Scientist: The target is a DUF1579 domain-containing protein from Verrucomicrobiota: MKKILTIFAVLNLAIIPQSQASLADKIAEAEAEWIVGIWEGDIDGNKVILTYWWAIKDHVLASHFKSNDTETYSLISLNAETDEVEQTGYDNKGRKQTGSWGPKDDMPMLTLTRKDDSGNTNSMGVAFRRIDQNNIELQIYRVDADGTVADFSEFSMEMKRAKGKKI

The starting nanobody, numbered sequentially rather than by an antibody scheme, is: EVQLVESGGGVVQPGGSLRLSCAASGSTFSNSLMAWYRQAPGKQRELVALINFLENTISADSVKGRFTISRVNAKDTVYLQMNSLRPEDTALYYCYMLSLDPSSAADYWGQGTLVTVSS

Modelled complex:
């Protein structure tokens, strides 16, 4: 009786609002809020930095990838018409990069895509495995032209949360 | 099956330049990560530079500003332009390909090309 009344009271008090899902809601549903911050990693002795932050609270996440040669800035947003989390960015030579976010098992995964000069779609998946609060593993997956993700990653690297840095 | 054929190695004096080439036979080059590795005698193999299908690059700190990796997809070829060469750059240089095309194996290694920098 008491638990049933409590459930009823909560439902009635909430008066289920018809609100549009935000990017923050999608990230929370995926339990991926930990992605925000500064991540430092290493590719065979070569430092890389990947940073995620809110450019517009709850609606637009920004990212910055930096190596000694390469720099890319991207924006991430929810496309309300398709319900897809989309990413668009530009590198340090002005070249456009596009991708989308989705799950690979329990990991958030970015699929980057580009058409080549023959019109073929080239794709790569970047999945984020949380090890703990301060440690993640990036995993690179093959993705076919139909969007099917391979079962096993081809390459991985660990990244560690950095302190105090801002873009 | 992909085969990687390196060329352009040789003997050069300190301060000189060389351009390494790696031609990939078979399909899939445009959807790949390409890299140059090197191994000096008695040392571990190390990454020199890599380039992905988006043409973004990473170079080792020891070669930054001196070596430039590039690719020409129409020729199925990756290059390493090596300037201001030093004796410590002496090594066997290997081409590496990570194919992201599901129709081929994941990775491939070339046989290597020797670069010798001596006065």
């Amino acid at each position: 009786m008491k638990k049933i009344l409590t459930i009823f009271a909560v439902l009635n008090l909430a008066i289920i609002p018809q609100s549009q899902a935000s990017l923050a809601d999608k990230i929370a549903e995926a339990e991926a809020e930990w992605i925000v911050g500064i991540w430092e990693g290493d590719i065979d002795g070569n430092k890389v930095i990947l940073t995620y932050w809110w450019a517009i609270k709850d609606h637009v996440l920004a990212s910055h990838f930096k190596s000694n040669d390469t720099e890319t800035y991207s924006l991430i947003s929810l496309n309300a018409e398709t319900d897809e989390v989309e990413q668009t960015g530009y590198d340090n030579k002005g070249r456009k990069q596009t991708g989308s976010w989705g799950p690979k098992d329990d990991m958030p995964m970015l699929t980057l895509t580009r058409k080549d000069d023959s019109g073929n779609t080239n794709s790569m998946g970047v999945a984020f495995r949380r090890i703990d609060q301060n440690n993640i593993e990036l995993q690179i997956y093959r993705v076919d032209a139909d969007g099917t993700v391979a079962d096993f990653s081809e390459f991985s690297m660990e990244m560690k949360r950095a302190k105090g840095k801002k873009i | 099956e992909v085969q990687l054929v390196e060329s352009g190695g040789g003997v050069v004096q300190p301060g000189g330049s060389l351009r390494l080439s790696c031609a990939a036979s078979g399909s899939t080059f445009s959807n790949s990560l390409m890299a140059w590795y090197r191994q000096a005698p008695g040392k571990q193999r190390e990454l020199v530079a890599l380039i992905n299908f988006l043409e973004n690059t990473i170079s080792a700190d020891s070669v930054k500003g001196r070596f430039t990796i590039s690719r020409v997809n129409a020729k199925d070829t990756v290059y390493l332009q090596m300037n201001s060469l030093r004796p410590e750059d002496t090594a066997l240089y290997y081409c590496y390909m990570l194919s992201l095309d599901p129709s081929s194996a994941a990775d491939y290694w070339g046989q290597g090309t020797l670069v010798t920098v001596s006065s």

Colleague: Every structure and outcome here is a computed prediction, not an assay result.

Scientist: How does I58L alter the way the binder recognises the target?

Colleague: Predicted recognition improves, so this design becomes the parent. In CDR2, leucine keeps isoleucine's contacts with target Asn46 and Ser67 and also reaches Ile43. That hydrophobic contact may outweigh binder Ala60 losing its backbone hydrogen bond to Asn46.

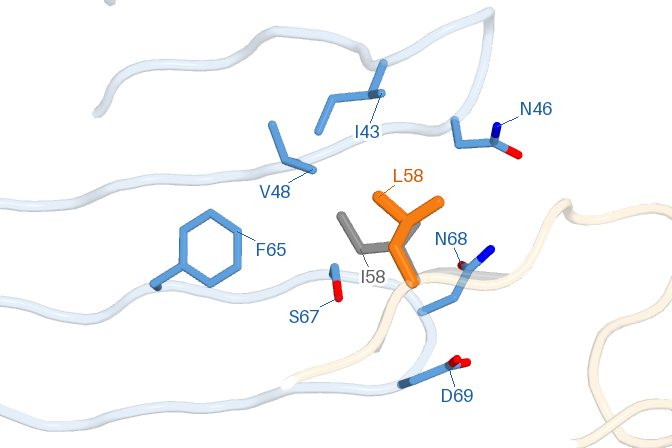
I58L near target Ile43, Asn46 and Ser67, with the old side chain gray, the new orange and target residues blue. Dashes in these pictures mark polar contacts in a single prediction; the text follows the consensus of the predictions, so the two can differ.

Scientist: Does the L50E design bind less or more avidly than the parent?

Colleague: Far less avidly, by prediction. Leu50 in CDR2 only grazes target Ile43, and the variant has no reliable pose. Placing a charge beside a hydrophobic residue may be costly.

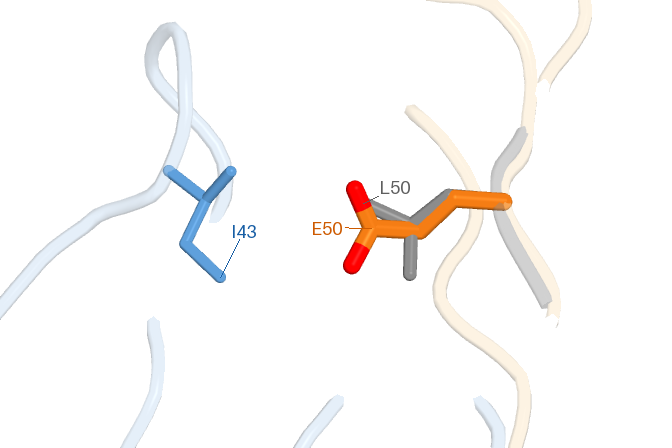
L50E overlaid on the parent's pose, beside target Ile43.

Scientist: Would F53W, E55W, S59K and L100W together change binding?

Colleague: Yes, predicted binding is much weaker. In the parent's CDR2, Phe53 nestles among target Leu112, Arg114 and Met124, Glu55 pairs with Arg95, and Ser59 bonds to Asp69, while CDR3's Leu100 touches Met124. Bulkier residues may not fit, but the variant's placement is uncertain and no single substitution can be blamed.

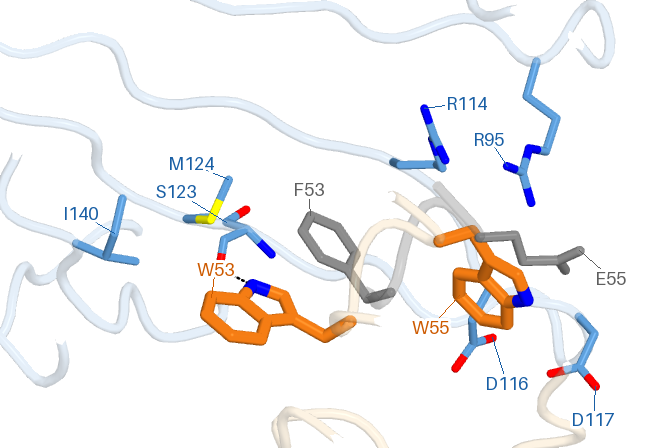
F53W and E55W near target Arg95, Arg114 and Met124.

Scientist: If we swap in E55G, does the binder hold on any differently?

Colleague: Yes, its modelled hold weakens. Glycine keeps the backbone hydrogen bond to target Arg95 but cannot form the salt bridge, suggesting that the charge pairing matters.

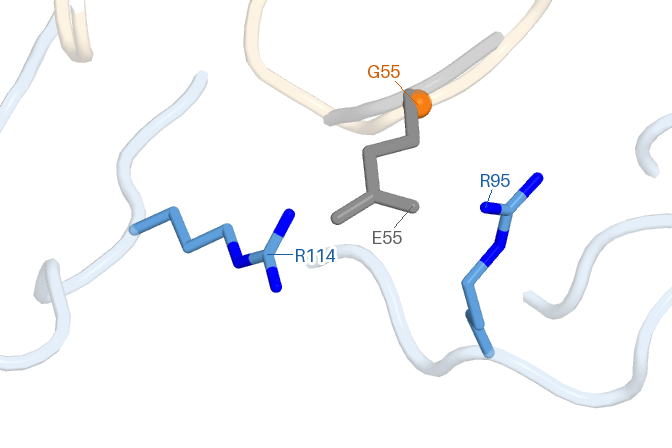
E55G near target Arg95 and Arg114.

Scientist: Which direction does binding move with S59Y?

Colleague: Sharply downward, in the prediction. Serine hydrogen-bonds to target Asp69 through both backbone and side chain. Tyrosine keeps a backbone bond to Asn68 but merely rests against Asp69, and binder Ser30, Thr57 and Leu58 also lose contacts. A small polar residue seems better suited to this loop.

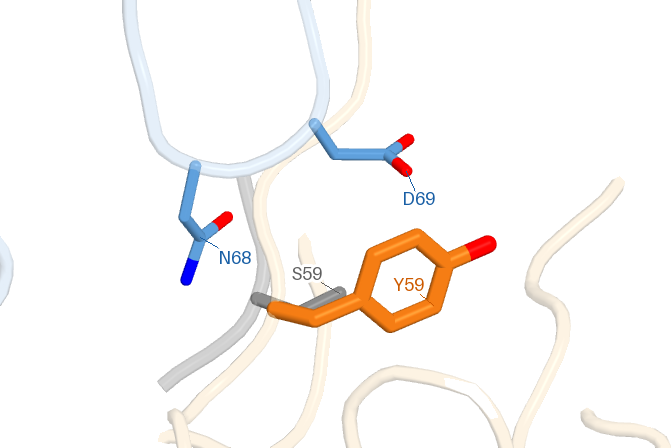
S59Y near target Asn68 and Asp69.

Scientist: What happens to binding in the N56R design?

Colleague: It is expected to fall steeply. Asn56 in CDR2 lies against target Thr70 and hydrogen-bonds to Asp91 and Gln97. No dependable pose emerges with arginine, which may be too long for this polar site.

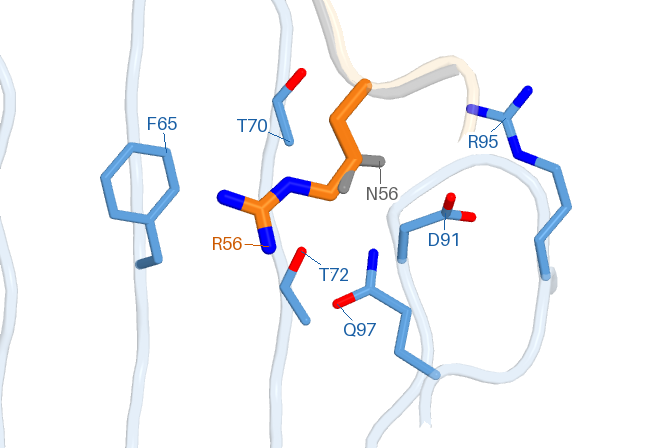
N56R overlaid on the parent's pose, near target Thr70, Asp91 and Gln97.

Scientist: How does T57S alter recognition?

Colleague: Predicted recognition improves, and we carry it forward. This CDR2 serine keeps threonine's hydrogen bonds to target Ser67, Asp69 and Thr70, without pressing against Asp69. Binder Leu47 gains a backbone bond to target Asp44, while binder Lys64 loses its bond to Asn68. Removing the methyl may let the binder settle differently.

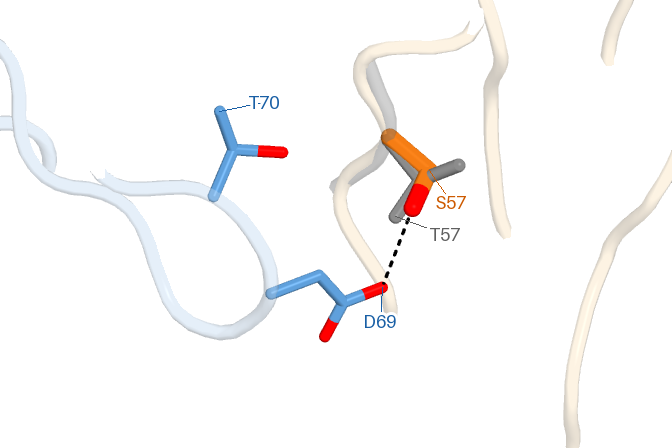
T57S near target Asp69 and Thr70.

Scientist: Does the P102L design bind less or more avidly?

Colleague: Far less avidly, as modelled. In CDR3, leucine still touches target Arg142 and Asp144, and trades Val143 for Thr148 and Ala150. Binder Ser30 and Leu47 lose hydrogen bonds elsewhere, though the contacts do not clearly explain so large a drop.

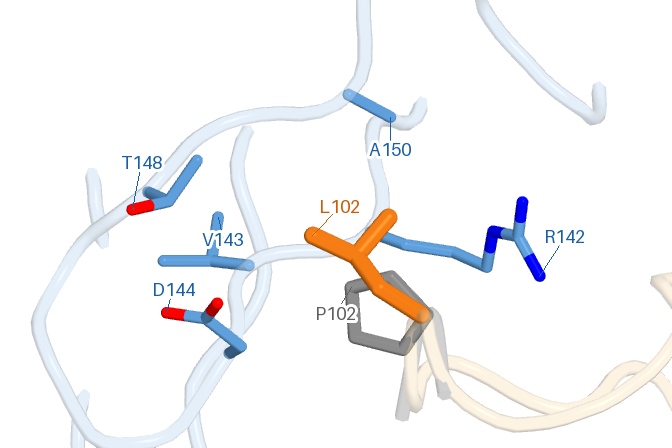
P102L near target Arg142, Val143, Asp144, Thr148 and Ala150.

Scientist: Would F53Y, N56L, S59H and L98K together leave binding any different?

Colleague: Yes, it is predicted to be far weaker, with no trustworthy pose. Leucine cannot reproduce Asn56's side-chain bonds to target Asp91 and Gln97. But the binder's Phe53 packing, Ser59 bonding and CDR3 contact from Leu98 to target Glu154 may also suffer, so the cause is unresolved.

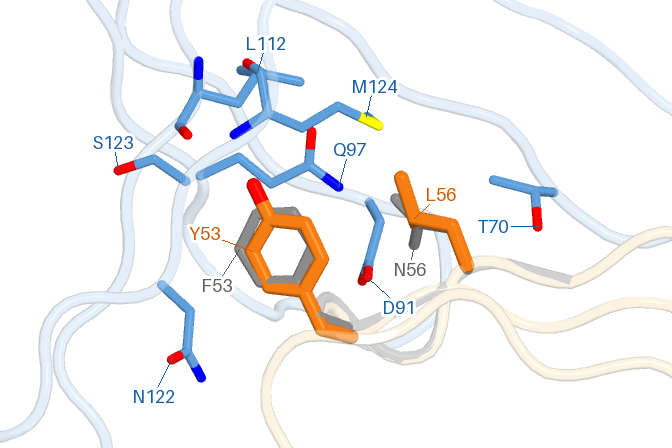
F53Y and N56L overlaid on the parent's pose, near target Asp91, Gln97, Leu112 and Met124.

Scientist: If we swap in L58V, does the binder's hold change?

Colleague: Yes, the predicted hold loosens. Valine touches target Val48 instead of Ile43, and framework contacts around target Asn46 rearrange. As with isoleucine earlier, a beta-branched side chain may lack leucine's reach in this setting.

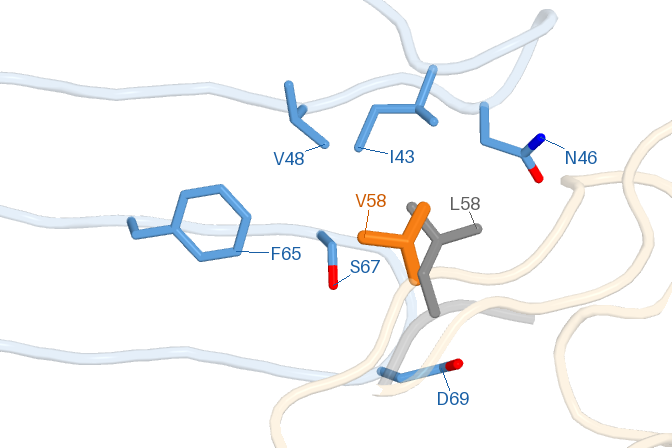
L58V near target Ile43, Asn46, Val48 and Ser67.

Scientist: Which way does binding move with S99T?

Colleague: Computed binding stays about flat, so the parent stands. This CDR3 threonine keeps the backbone bond to target Arg142 and adds a side-chain one, while binder Leu100 gains a backbone bond to Val143. Extra hydrogen bonds need not pay, perhaps because they replace bonds to water.

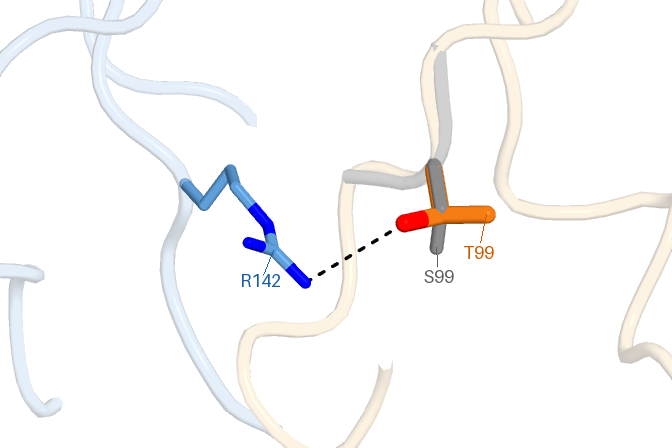
S99T beside target Arg142.

Scientist: What happens to binding with L58P?

Colleague: It is expected to plunge. Leucine sits against target Ile43, Asn46 and Ser67, whereas the variant cannot be placed reliably. Proline may distort the backbone that binder Ser57 and Ser59 use for hydrogen bonding.

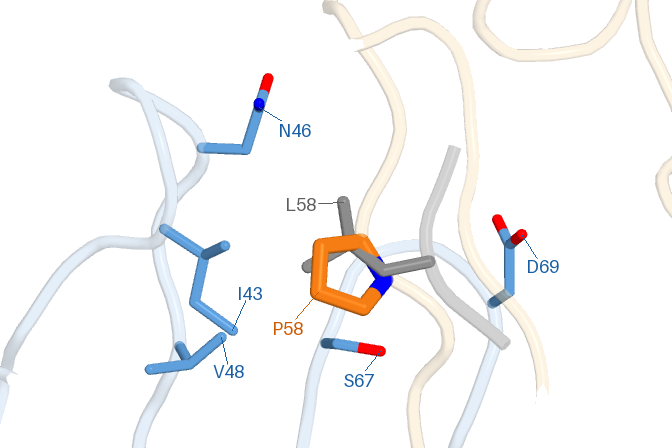
L58P overlaid on the parent's pose, near target Ile43, Asn46 and Ser67.

Scientist: How do L58I, S99T, P102L and D107V together alter recognition?

Colleague: Predicted recognition improves, and all four enter the parent. The restored Ile58 touches target Val48 instead of Ile43, and Thr99 adds its bond to Arg142. Leu102 reaches Thr148 and Ala150, now with a backbone bond to Asp144. In CDR3, Val107 meets target Glu154, where aspartate had no stable contact, and framework Glu46 and Leu47 gain contacts too. Removing an acid near Glu154 may help, but D107V never appears alone, so the credit belongs to the combination, even though P102L hurts by itself.

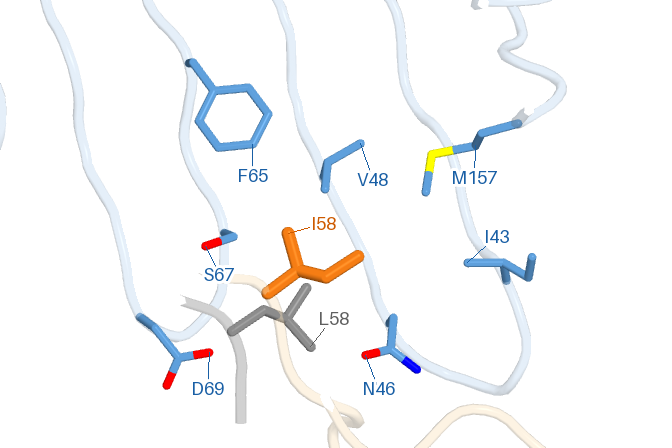
L58I near target Ile43, Asn46, Val48 and Ser67.

Scientist: Does the L102Y design bind less or more avidly than this parent?

Colleague: Much less avidly, the prediction says. Leucine fits against target Arg142, Asp144, Thr148 and Ala150. A rigid ring may be too large for that loop, though there is no credible pose to confirm it.

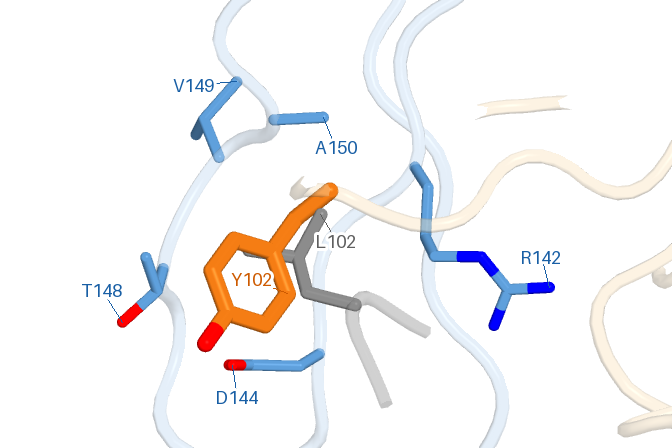
L102Y near target Arg142, Asp144, Thr148 and Ala150.

Scientist: Would S57Y make it bind any differently?

Colleague: Yes, more weakly, as computed. Tyrosine makes new contacts around target Asn68 and Asp69 but gives up serine's backbone bonds to Ser67 and Thr70. Binder Glu46 and Leu47 also let go of target Asp44. The bulk probably shifts the binder, outweighing gains such as a salt bridge from Glu55 to target Lys93.

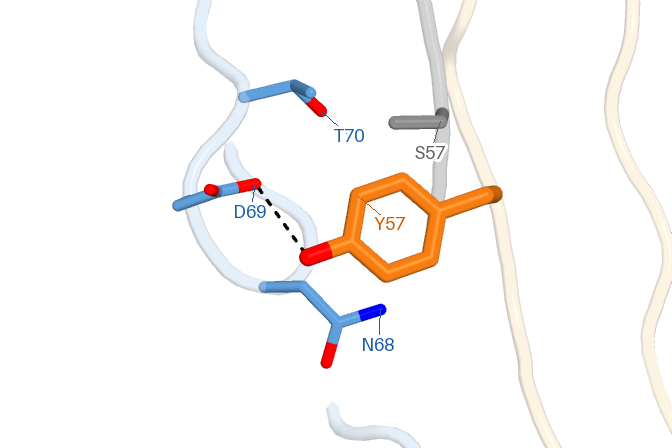
S57Y near target Asn68, Asp69 and Thr70.

Scientist: If we swap in S30D, does it hold on differently?

Colleague: Not really; the predicted hold is about the same, and the parent stays. In CDR1, serine's hydrogen bonds to target Asp116 and Asn122 give way to a like charge near Asp116. The contacts do not explain why this is tolerated.

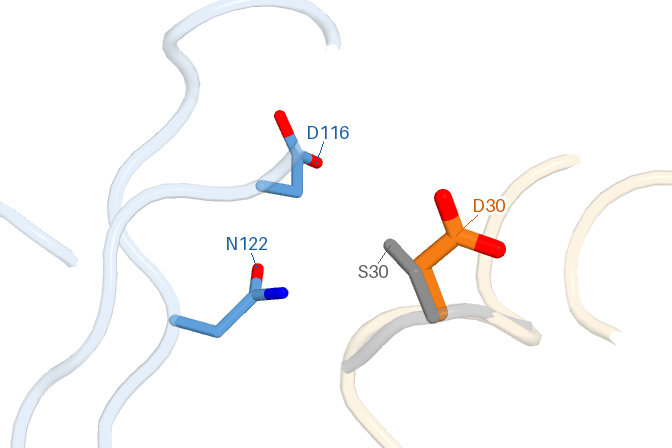
S30D near target Asp116 and Asn122.

Scientist: What happens to binding with A106S?

Colleague: It is predicted to drop greatly. Ala106 in CDR3 tucks against target Arg142 and Glu154. A hydroxyl might crowd that spot or lack a partner, but with the pose uncertain this remains a guess.

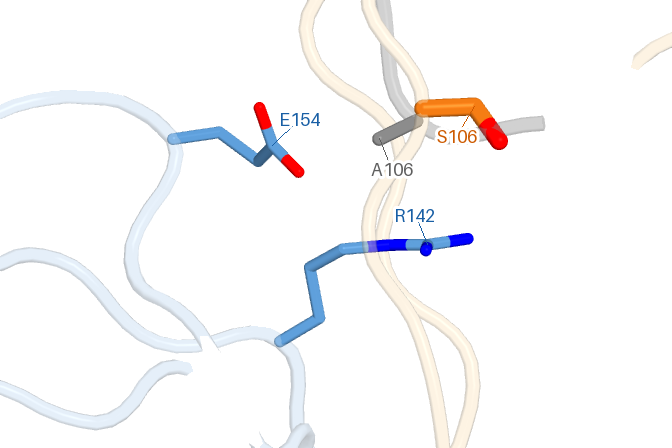
A106S overlaid on the parent's pose, near target Arg142 and Glu154.

Scientist: Which design is best overall?

Colleague: The one carrying T57S, S99T, P102L and D107V, with position 58 back to isoleucine. It is predicted to bind far better than the start, with a confidently modelled interface: EVQLVESGGGVVQPGGSLRLSCAASGSTFSNSLMAWYRQAPGKQRELVALINFLENSISADSVKGRFTISRVNAKDTVYLQMNSLRPEDTALYYCYMLTLDLSSAAVYWGQGTLVTVSS

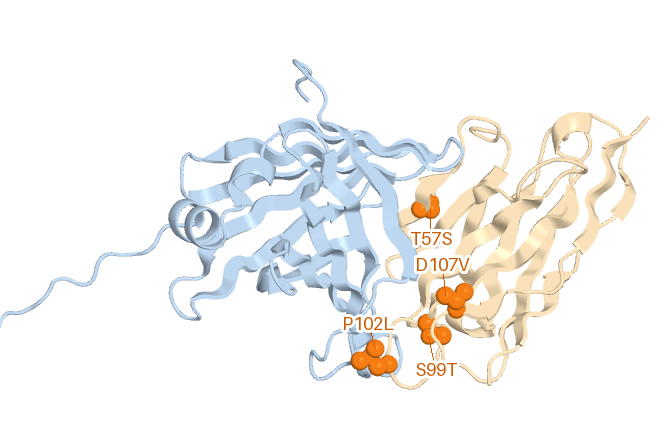
The final complex, with the target pale blue, the binder pale orange and side chains that differ from the start as orange spheres.

Scientist: So what does this target want from a binder?

Colleague: The predictions favor a closely fitted CDR2. Hydrophobic Phe53 and Leu54 cover the patch around target Leu112, acidic Glu55 pairs with Arg95, and compact, polar Asn56 bonds to Asp91 and Gln97. Small serines at binder positions 57 and 59 suit backbone bonding along target Ser67 to Thr70. Between them belongs an aliphatic residue: leucine does best as a lone change, while isoleucine serves in the best combination.

In CDR3 they favor Thr99, Leu102 and Val107 as a set, with little Ala106, facing target Arg142, Asp144 and Glu154. The framework adds contacts around target Asp44 and Asn46, and binder position 30 tolerates aspartate. They disfavor glutamate at 50, glycine at 55, arginine at 56, valine or proline at 58, tyrosine at 57, 59 or 102, serine at 106, and Leu102 introduced alone.